# Antibody Fv variants against the EryA2 carrier domain

The starting design was an antibody Fv set against the carrier domain of erythronolide synthase EryA2 from Saccharopolyspora erythraea. All complexes described here were modeled, and the binding outcomes are predictions drawn from them, not measurements.

Target: ENLLELVANAVAEVLGHESAAEINVRRAFSELGLDSLNAMALRKRLSASTGLRLPASLVFDHPTVTALAQHLRARL

Starting design: VH: QVQLVQSGAEVKKPGASVKVSCKGSGYNFTDDPVHWVRQAPGQRLEWIGEIDPGDDPTRYNQKFKGRVTLTVDISASTAYMELSSLRSEDTAVYYCARDSAGADGVDIWGQGTLVTVSS VL: DVVMTQSPLSLPVTPGEPASISCRSSQSLVESPGYNGLNWYLQKPGQSPQLLIYGASNRYSGVPDRFSGSGSGTDFTLKISRVEAEDVGVYYCMQDYMYPITFGQGTKVEIK

Computed backbone of the complex, before any changes:
Amino acid sequence: ENLLELVANAVAEVLGHESAAEINVRRAFSELGLDSLNAMALRKRLSASTGLRLPASLVFDHPTVTALAQHLRARL
Amino acid sequence: QVQLVQSGAEVKKPGASVKVSCKGSGYNFTDDPVHWVRQAPGQRLEWIGEIDPGDDPTRYNQKFKGRVTLTVDISASTAYMELSSLRSEDTAVYYCARDSAGADGVDIWGQGTLVTVSS
Amino acid sequence: DVVMTQSPLSLPVTPGEPASISCRSSQSLVESPGYNGLNWYLQKPGQSPQLLIYGASNRYSGVPDRFSGSGSGTDFTLKISRVEAEDVGVYYCMQDYMYPITFGQGTKVEIK
Repeated sequence: ENLLELVANAVAEVLGHESAAEINVRRAFSELGLDSLNAMALRKRLSASTGLRLPASLVFDHPTVTALAQHLRARL
Repeated sequence: QVQLVQSGAEVKKPGASVKVSCKGSGYNFTDDPVHWVRQAPGQRLEWIGEIDPGDDPTRYNQKFKGRVTLTVDISASTAYMELSSLRSEDTAVYYCARDSAGADGVDIWGQGTLVTVSS
Repeated sequence: DVVMTQSPLSLPVTPGEPASISCRSSQSLVESPGYNGLNWYLQKPGQSPQLLIYGASNRYSGVPDRFSGSGSGTDFTLKISRVEAEDVGVYYCMQDYMYPITFGQGTKVEIK
């Protein structure tokens, strides 16, 4: 239900962080160290948890945890 | 010319398995996912699953409850669908279809493979 | 699962006249502003489906301009401005917005 938390947790997992508490939800994914491989892993995790078919450009189009969570909320 | 060519019709008894092949040509096989869709006589199209040869995230319609397995042989540019524990209601035409990133959709379909399940 | 509902299910037409087919989804298919995960297919007698329209309104390569798609959200329409004899068959809408992918019941277009 809390999509902000869902996205922050997924980002922490693909970046290898212990907890989502270290994720600045308003900072660009590129500034958080997300590379193209981790961006693909993030898209796959979010697709699995939401059931949505998500485009390869997802992280580029919605470049922060906050923006991505808002997008997913609108699609659900 | 982009083409998907499927293996020929099959007649099976209940409880058997069937494996349908789908060979792609005219495009880079690893670029695009392959979908499998079936159509029972007089009924709507029904999605079975999706396999991505280049990225390999396989998705299944839960209706089939683990009876379907999708695989690819990249070197042969061929996708396979195996459906086990066949029932008479599995009688249908089975299609493979390419999901084109450039067309944003499922655009090229194989010719279909009739699978008949009868006792 | 997203339920796709077409109307009418049978559509007899006279060549040269327009035809219109409705498709409704049980939830919104808006992927982004101006793009919906809704596609239209024609299955001619004895053939595999062929793509006509993707993203609700985009005509696939080689599809005649008498075919057009419109709509957004949950309500979509396929129009044929002047039906030709070669347009007979069953028309399906399909959503690729979320898993599992689902199709409408089909609309059989035939010459009366």

H: and L: mark the binder's heavy and light chains, each numbered sequentially; unprefixed residues belong to the target.

The interface centered on Arg53, which formed salt bridges with H:Glu50 and H:Asp99 and lay against CDR-L3. In that loop, L:Tyr97 and L:Tyr99 made backbone hydrogen bonds to Arg53 and Gly51, respectively, while L:Met98 covered Gly51 and Leu52. L:Tyr97 also touched Leu52 and, alongside L:Glu31, Arg75. In CDR-H2, H:Asp55 paired with Arg43 and Lys44, and H:Arg59 hydrogen-bonded to Ser47.

Round 1. H:D99Q/L:Q27Y/L:E31T scored level with the start and was not kept. H:Gln99 replaced a salt bridge to Arg53 with a hydrogen bond, L:Tyr27 reached the Leu76 backbone, and L:Thr31 stayed against Arg75. H:Asp52 gained a salt bridge to Lys44 while CDR-L3 shed contacts, so gains and losses may have canceled.

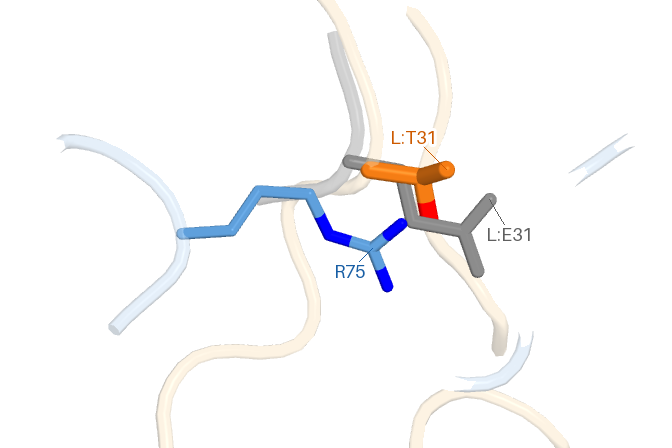
L:E31T beside Arg75, with the old side chain gray, the new one orange and target residues blue. The close-ups each come from a single predicted structure, whose polar contacts are dashed; the text goes by what most predictions agree on, which may be fewer bonds.

Round 2. L:E31R/L:Y97V was inferior to the start by the score. The model could not place this variant reliably. Valine lacks the ring and hydroxyl that L:Tyr97 presented to the target, and L:Arg31 would bring positive charge toward Arg75; either could have hurt.

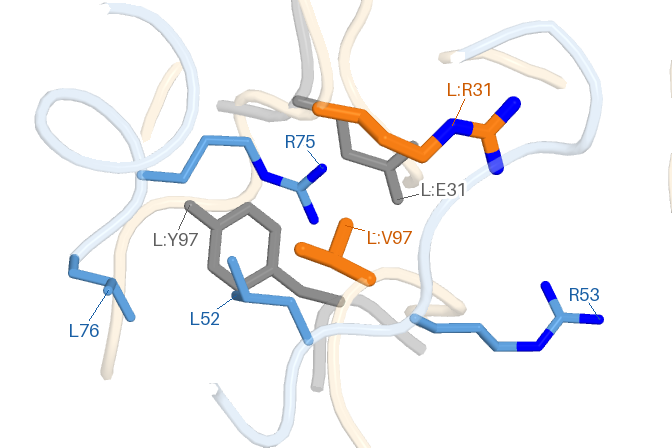
L:Y97V and L:E31R with Leu52, Arg53, Arg75 and Leu76.

Round 3. H:D31S/L:I101L left predicted affinity about unchanged, and the start was retained. Neither H:Asp31 nor its replacement steadily touched the target, and L:Leu101 rested against Arg53 as its isomer isoleucine had.

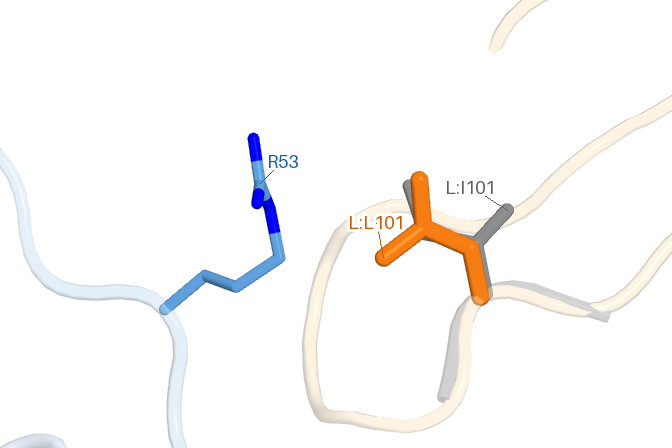
L:I101L next to Arg53.

Round 4. H:D99K/L:Y97E scored below the start. No dependable pose emerged. H:Lys99 reversed the charge of an Arg53 partner, and L:Glu97 put an acid where an aromatic ring had met Leu52, both plausible costs.

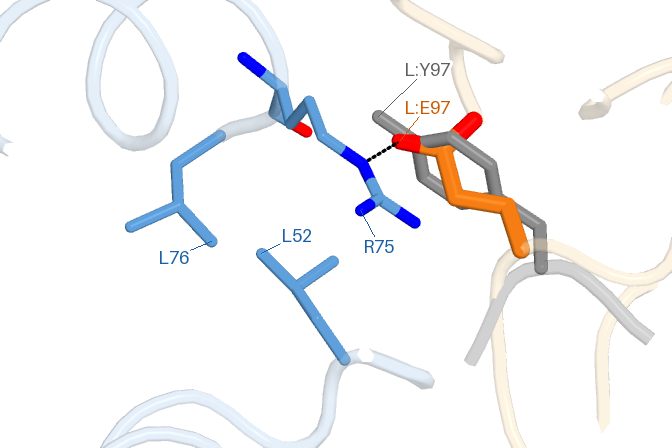
L:Y97E with Leu52, Arg75 and Leu76.

Round 5. Predicted affinity was lower for H:D55W/H:R59Y/H:D99W than for the start. Bulky aromatics replaced the polar partners of Arg43, Lys44, Ser47 and Arg53. Lost charge pairing was a likely cause, although the new placement was too uncertain to interpret.

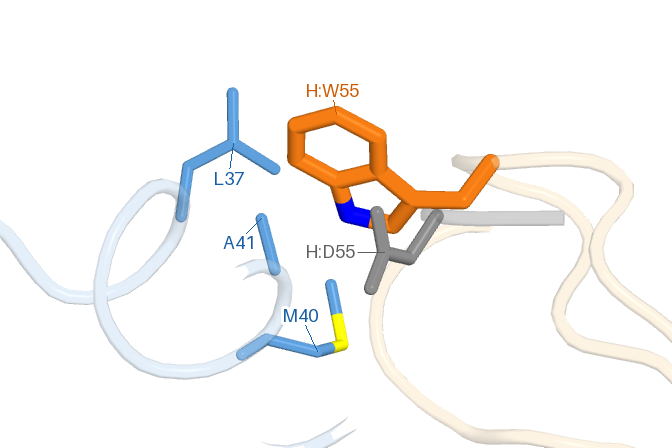
H:D55W with Leu37, Met40 and Ala41, the old binder overlaid on the new pose.

Round 6. H:R59N/L:V30D/L:E31L scored below the start, which remained the best design so far. Its position on the target was unresolved. Asparagine may have been too short to reach Ser47, or the CDR-L1 mutations may have disturbed the loop beside Arg75.

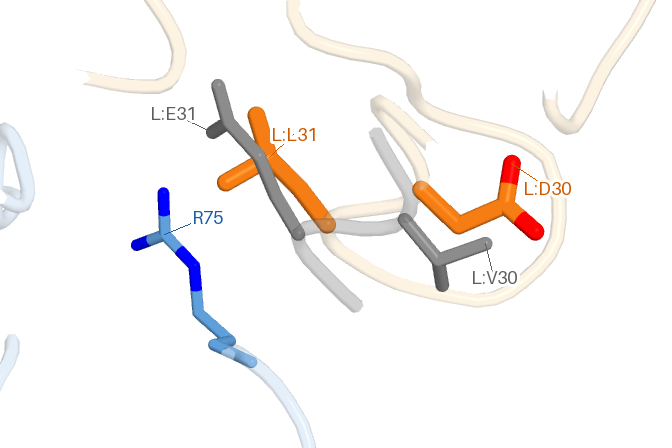
L:E31L and L:V30D with Arg75.

Round 7. L:G34D/L:I101L scored slightly above the start and was carried forward. L:Asp34, like the glycine, made no lasting contact, L:Leu101 stayed against Arg53, and H:Asp55 lost its salt bridge to Lys44. These contacts did not explain the gain.

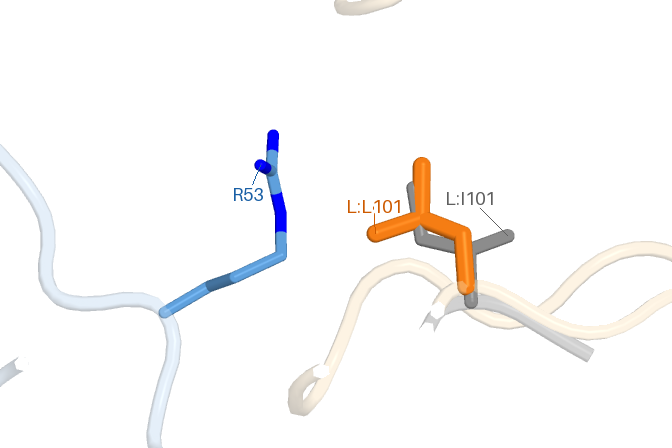
L:I101L beside Arg53.

Round 8. H:H35I roughly tied with the round 7 design and was set aside. Histidine and isoleucine both only grazed Arg53. Elsewhere, L:Asp96 let go of Arg53, and H:Arg59 moved from Ser47 to the Lys44 backbone, with no evident net cost.

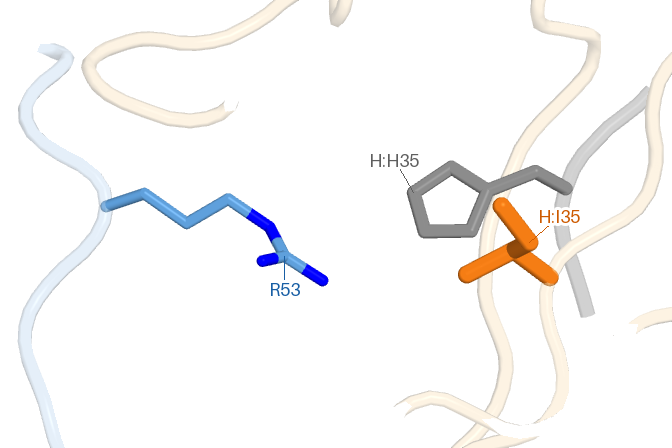
H:H35I near Arg53.

Round 9. L:M98T scored far below the round 7 design. Methionine had lain across Gly51 and Leu52, and this mutation alone left the complex without a reliable pose. Short, beta-branched threonine probably could not supply that packing, or distorted the neighboring backbone pairing.

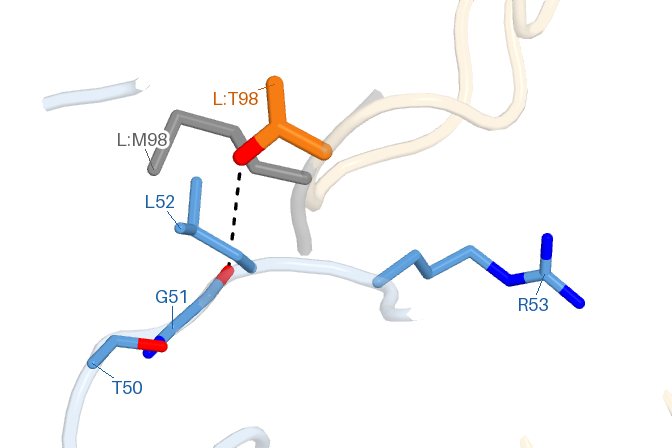
L:M98T with Thr50, Gly51, Leu52 and Arg53.

Round 10. H:N28T/L:E31V/L:S32N was superior to the round 7 design by the score and became the best design so far. L:Val31 kept the Arg75 contact and added Pro55, whose nonpolar ring suits valine. L:Asn32 brushed Asp61, His62 and His71, where serine had made no steady contact, and H:Thr28 stayed off the interface. The broader CDR-L1 footprint may have helped, though no mutation was isolated.

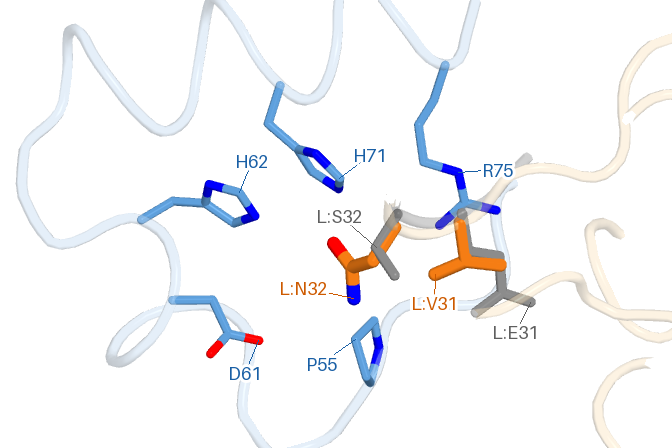
L:E31V and L:S32N with Pro55, Asp61, His62, His71 and Arg75.

Round 11. H:H35Q/L:N32S had lower predicted affinity than the round 10 design and was dropped. Restoring serine removed the light contacts around His62, while H:Gln35 remained at the fringe of Arg53. L:Met98 also lost touch with Gly51. This fitted a useful role for L:Asn32, but the glutamine could equally have been responsible.

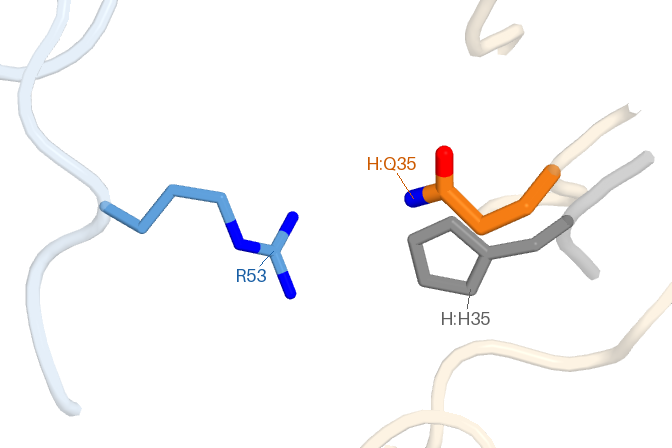
H:H35Q near Arg53.

Round 12. H:S100N/H:A103I/L:Y97V was far inferior to the round 10 design by the score. It could not be docked with confidence. The original CDR-H3 residues had no stable target contacts, whereas L:Tyr97 had engaged Leu52, Arg53 and Arg75. Losing tyrosine was the likeliest cause, although altered CDR-H3 shape could have contributed.

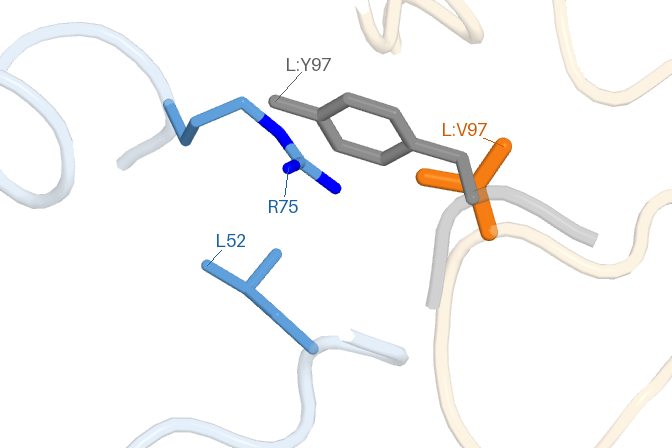
L:Y97V with Leu52 and Arg75.

Round 13. H:R59Y/H:D99Q scored slightly below the round 10 design, which stood. H:Tyr59 leaned on Ser47 and hydrogen-bonded to the Lys44 backbone instead. H:Gln99 again traded the Arg53 salt bridge for a hydrogen bond, and Lys44 switched partners from H:Asp56 to H:Asp52. The substitute contacts apparently made up most of the loss.

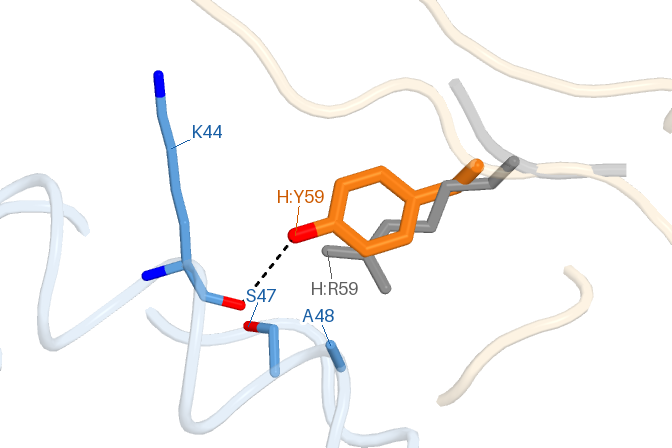
H:R59Y with Lys44, Ser47 and Ala48.

Round 14. With H:P57D/H:G105V/L:G37A, predicted affinity was far higher than for the round 10 design, and all three were kept. None of the replaced residues had steadily touched the target. Now H:Asp57 lay against Lys44 and H:Val105 skimmed Arg53, while L:Ala37 remained apart. H:Asp52 took over the Lys44 salt bridge from H:Asp56, H:Arg59 bonded to the Ser47 backbone, and the H:Asp104 backbone bonded to Arg53, which lost H:Glu50. Replacing proline and glycine changes backbone freedom, so the loops may have settled into a better fit, with credit belonging to the set.

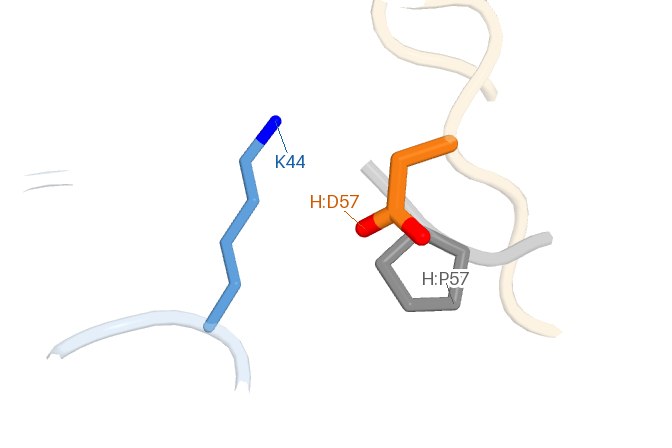
H:P57D beside Lys44.

Round 15. H:D104E scored slightly above the round 14 design and was adopted. Glutamate preserved aspartate's backbone bond to Arg53, its packing against Pro55 and its bond to the Ala56 backbone. L:Tyr97 gained a hydrogen bond to Arg75. The extra methylene perhaps allowed the same contacts with less strain.

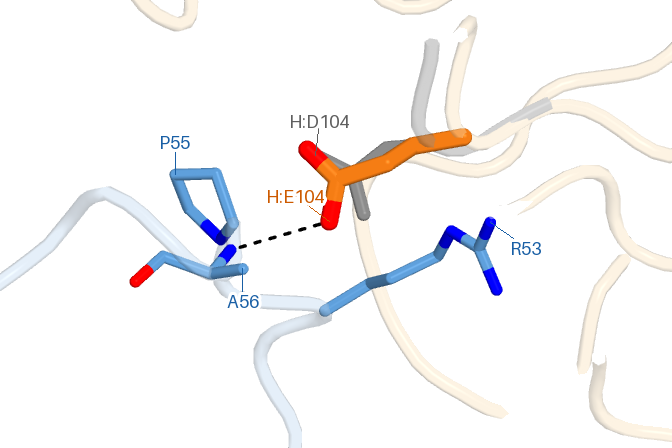
H:D104E with Arg53, Pro55 and Ala56.

Round 16. L:M98R was on a par with the round 15 design, so methionine stayed. Arginine gave up Gly51 but still covered Leu52 and reached the Arg75 backbone. Set beside the threonine result, this suggested that a long, flexible side chain mattered more here than neutrality.

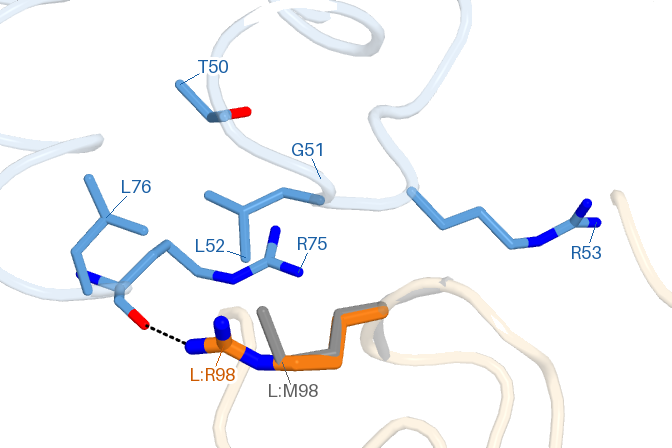
L:M98R with Thr50 through Arg53, Arg75 and Leu76.

Round 17. H:D56A/H:E104S/L:D96S was inferior to the round 15 design by the score. H:Ser104 kept the backbone bond to Arg53 but lost Pro55 and Ala56, and L:Ser96 exchanged an Arg53 salt bridge for a backbone hydrogen bond. H:Ala56, like the aspartate, had no steady partner. Lost reach and charge probably outweighed a new salt bridge between H:Asp57 and Lys44.

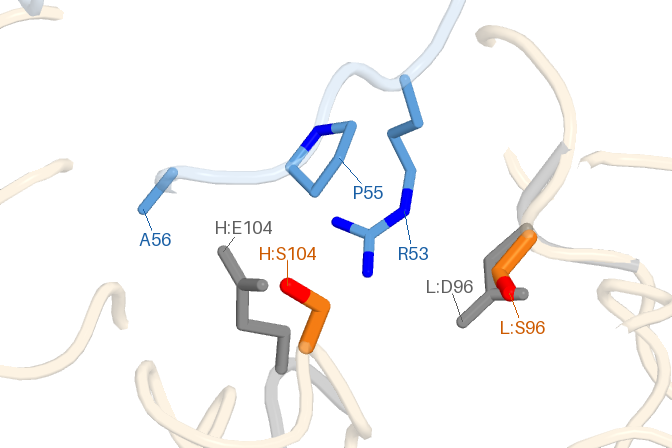
H:E104S and L:D96S with Arg53, Pro55 and Ala56.

The round 15 design was the best overall, scoring far above the start with a confidently modeled interface. It carried H:N28T/H:P57D/H:D104E/H:G105V and L:E31V/L:S32N/L:G34D/L:G37A/L:I101L.

Final design: VH: QVQLVQSGAEVKKPGASVKVSCKGSGYTFTDDPVHWVRQAPGQRLEWIGEIDPGDDDTRYNQKFKGRVTLTVDISASTAYMELSSLRSEDTAVYYCARDSAGAEVVDIWGQGTLVTVSS VL: DVVMTQSPLSLPVTPGEPASISCRSSQSLVVNPDYNALNWYLQKPGQSPQLLIYGASNRYSGVPDRFSGSGSGTDFTLKISRVEAEDVGVYYCMQDYMYPLTFGQGTKVEIK

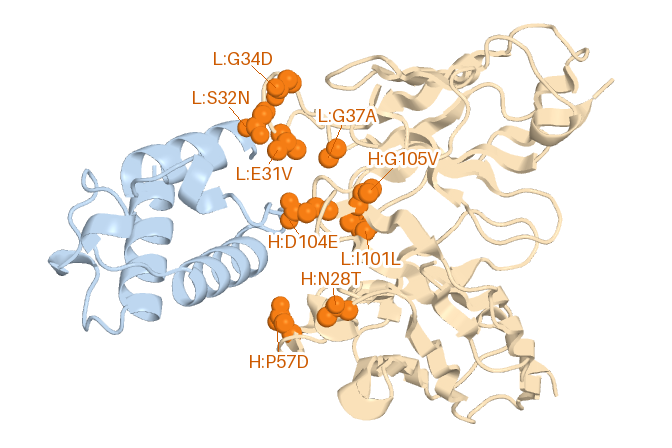
The final complex, with the target pale blue, the binder pale orange and side chains that differ from the start as orange spheres.

The predictions favored acidic partners for the target's basic surface: H:Asp99 and L:Asp96 at Arg53, and H:Asp52 and H:Asp55 at Lys44. They also favored a long acid at H:104 reaching Pro55 and Ala56, with H:Arg59 donating hydrogen bonds to Ser47. CDR-L3 carried the backbone pairing and packing along Gly51 to Arg53, using tyrosines at L:97 and L:99 and a long side chain, methionine or arginine, at L:98. A small hydrophobic residue at L:31 and the proline and glycine replacements at H:57, H:105 and L:37 were favored as parts of combinations.

The clearest thing to avoid was threonine at L:98. Replacing L:Tyr97, putting positive charge or bulk at H:99, and trimming H:Glu104 and L:Asp96 to serine also went with lower predicted affinity, though each was tested only alongside other mutations.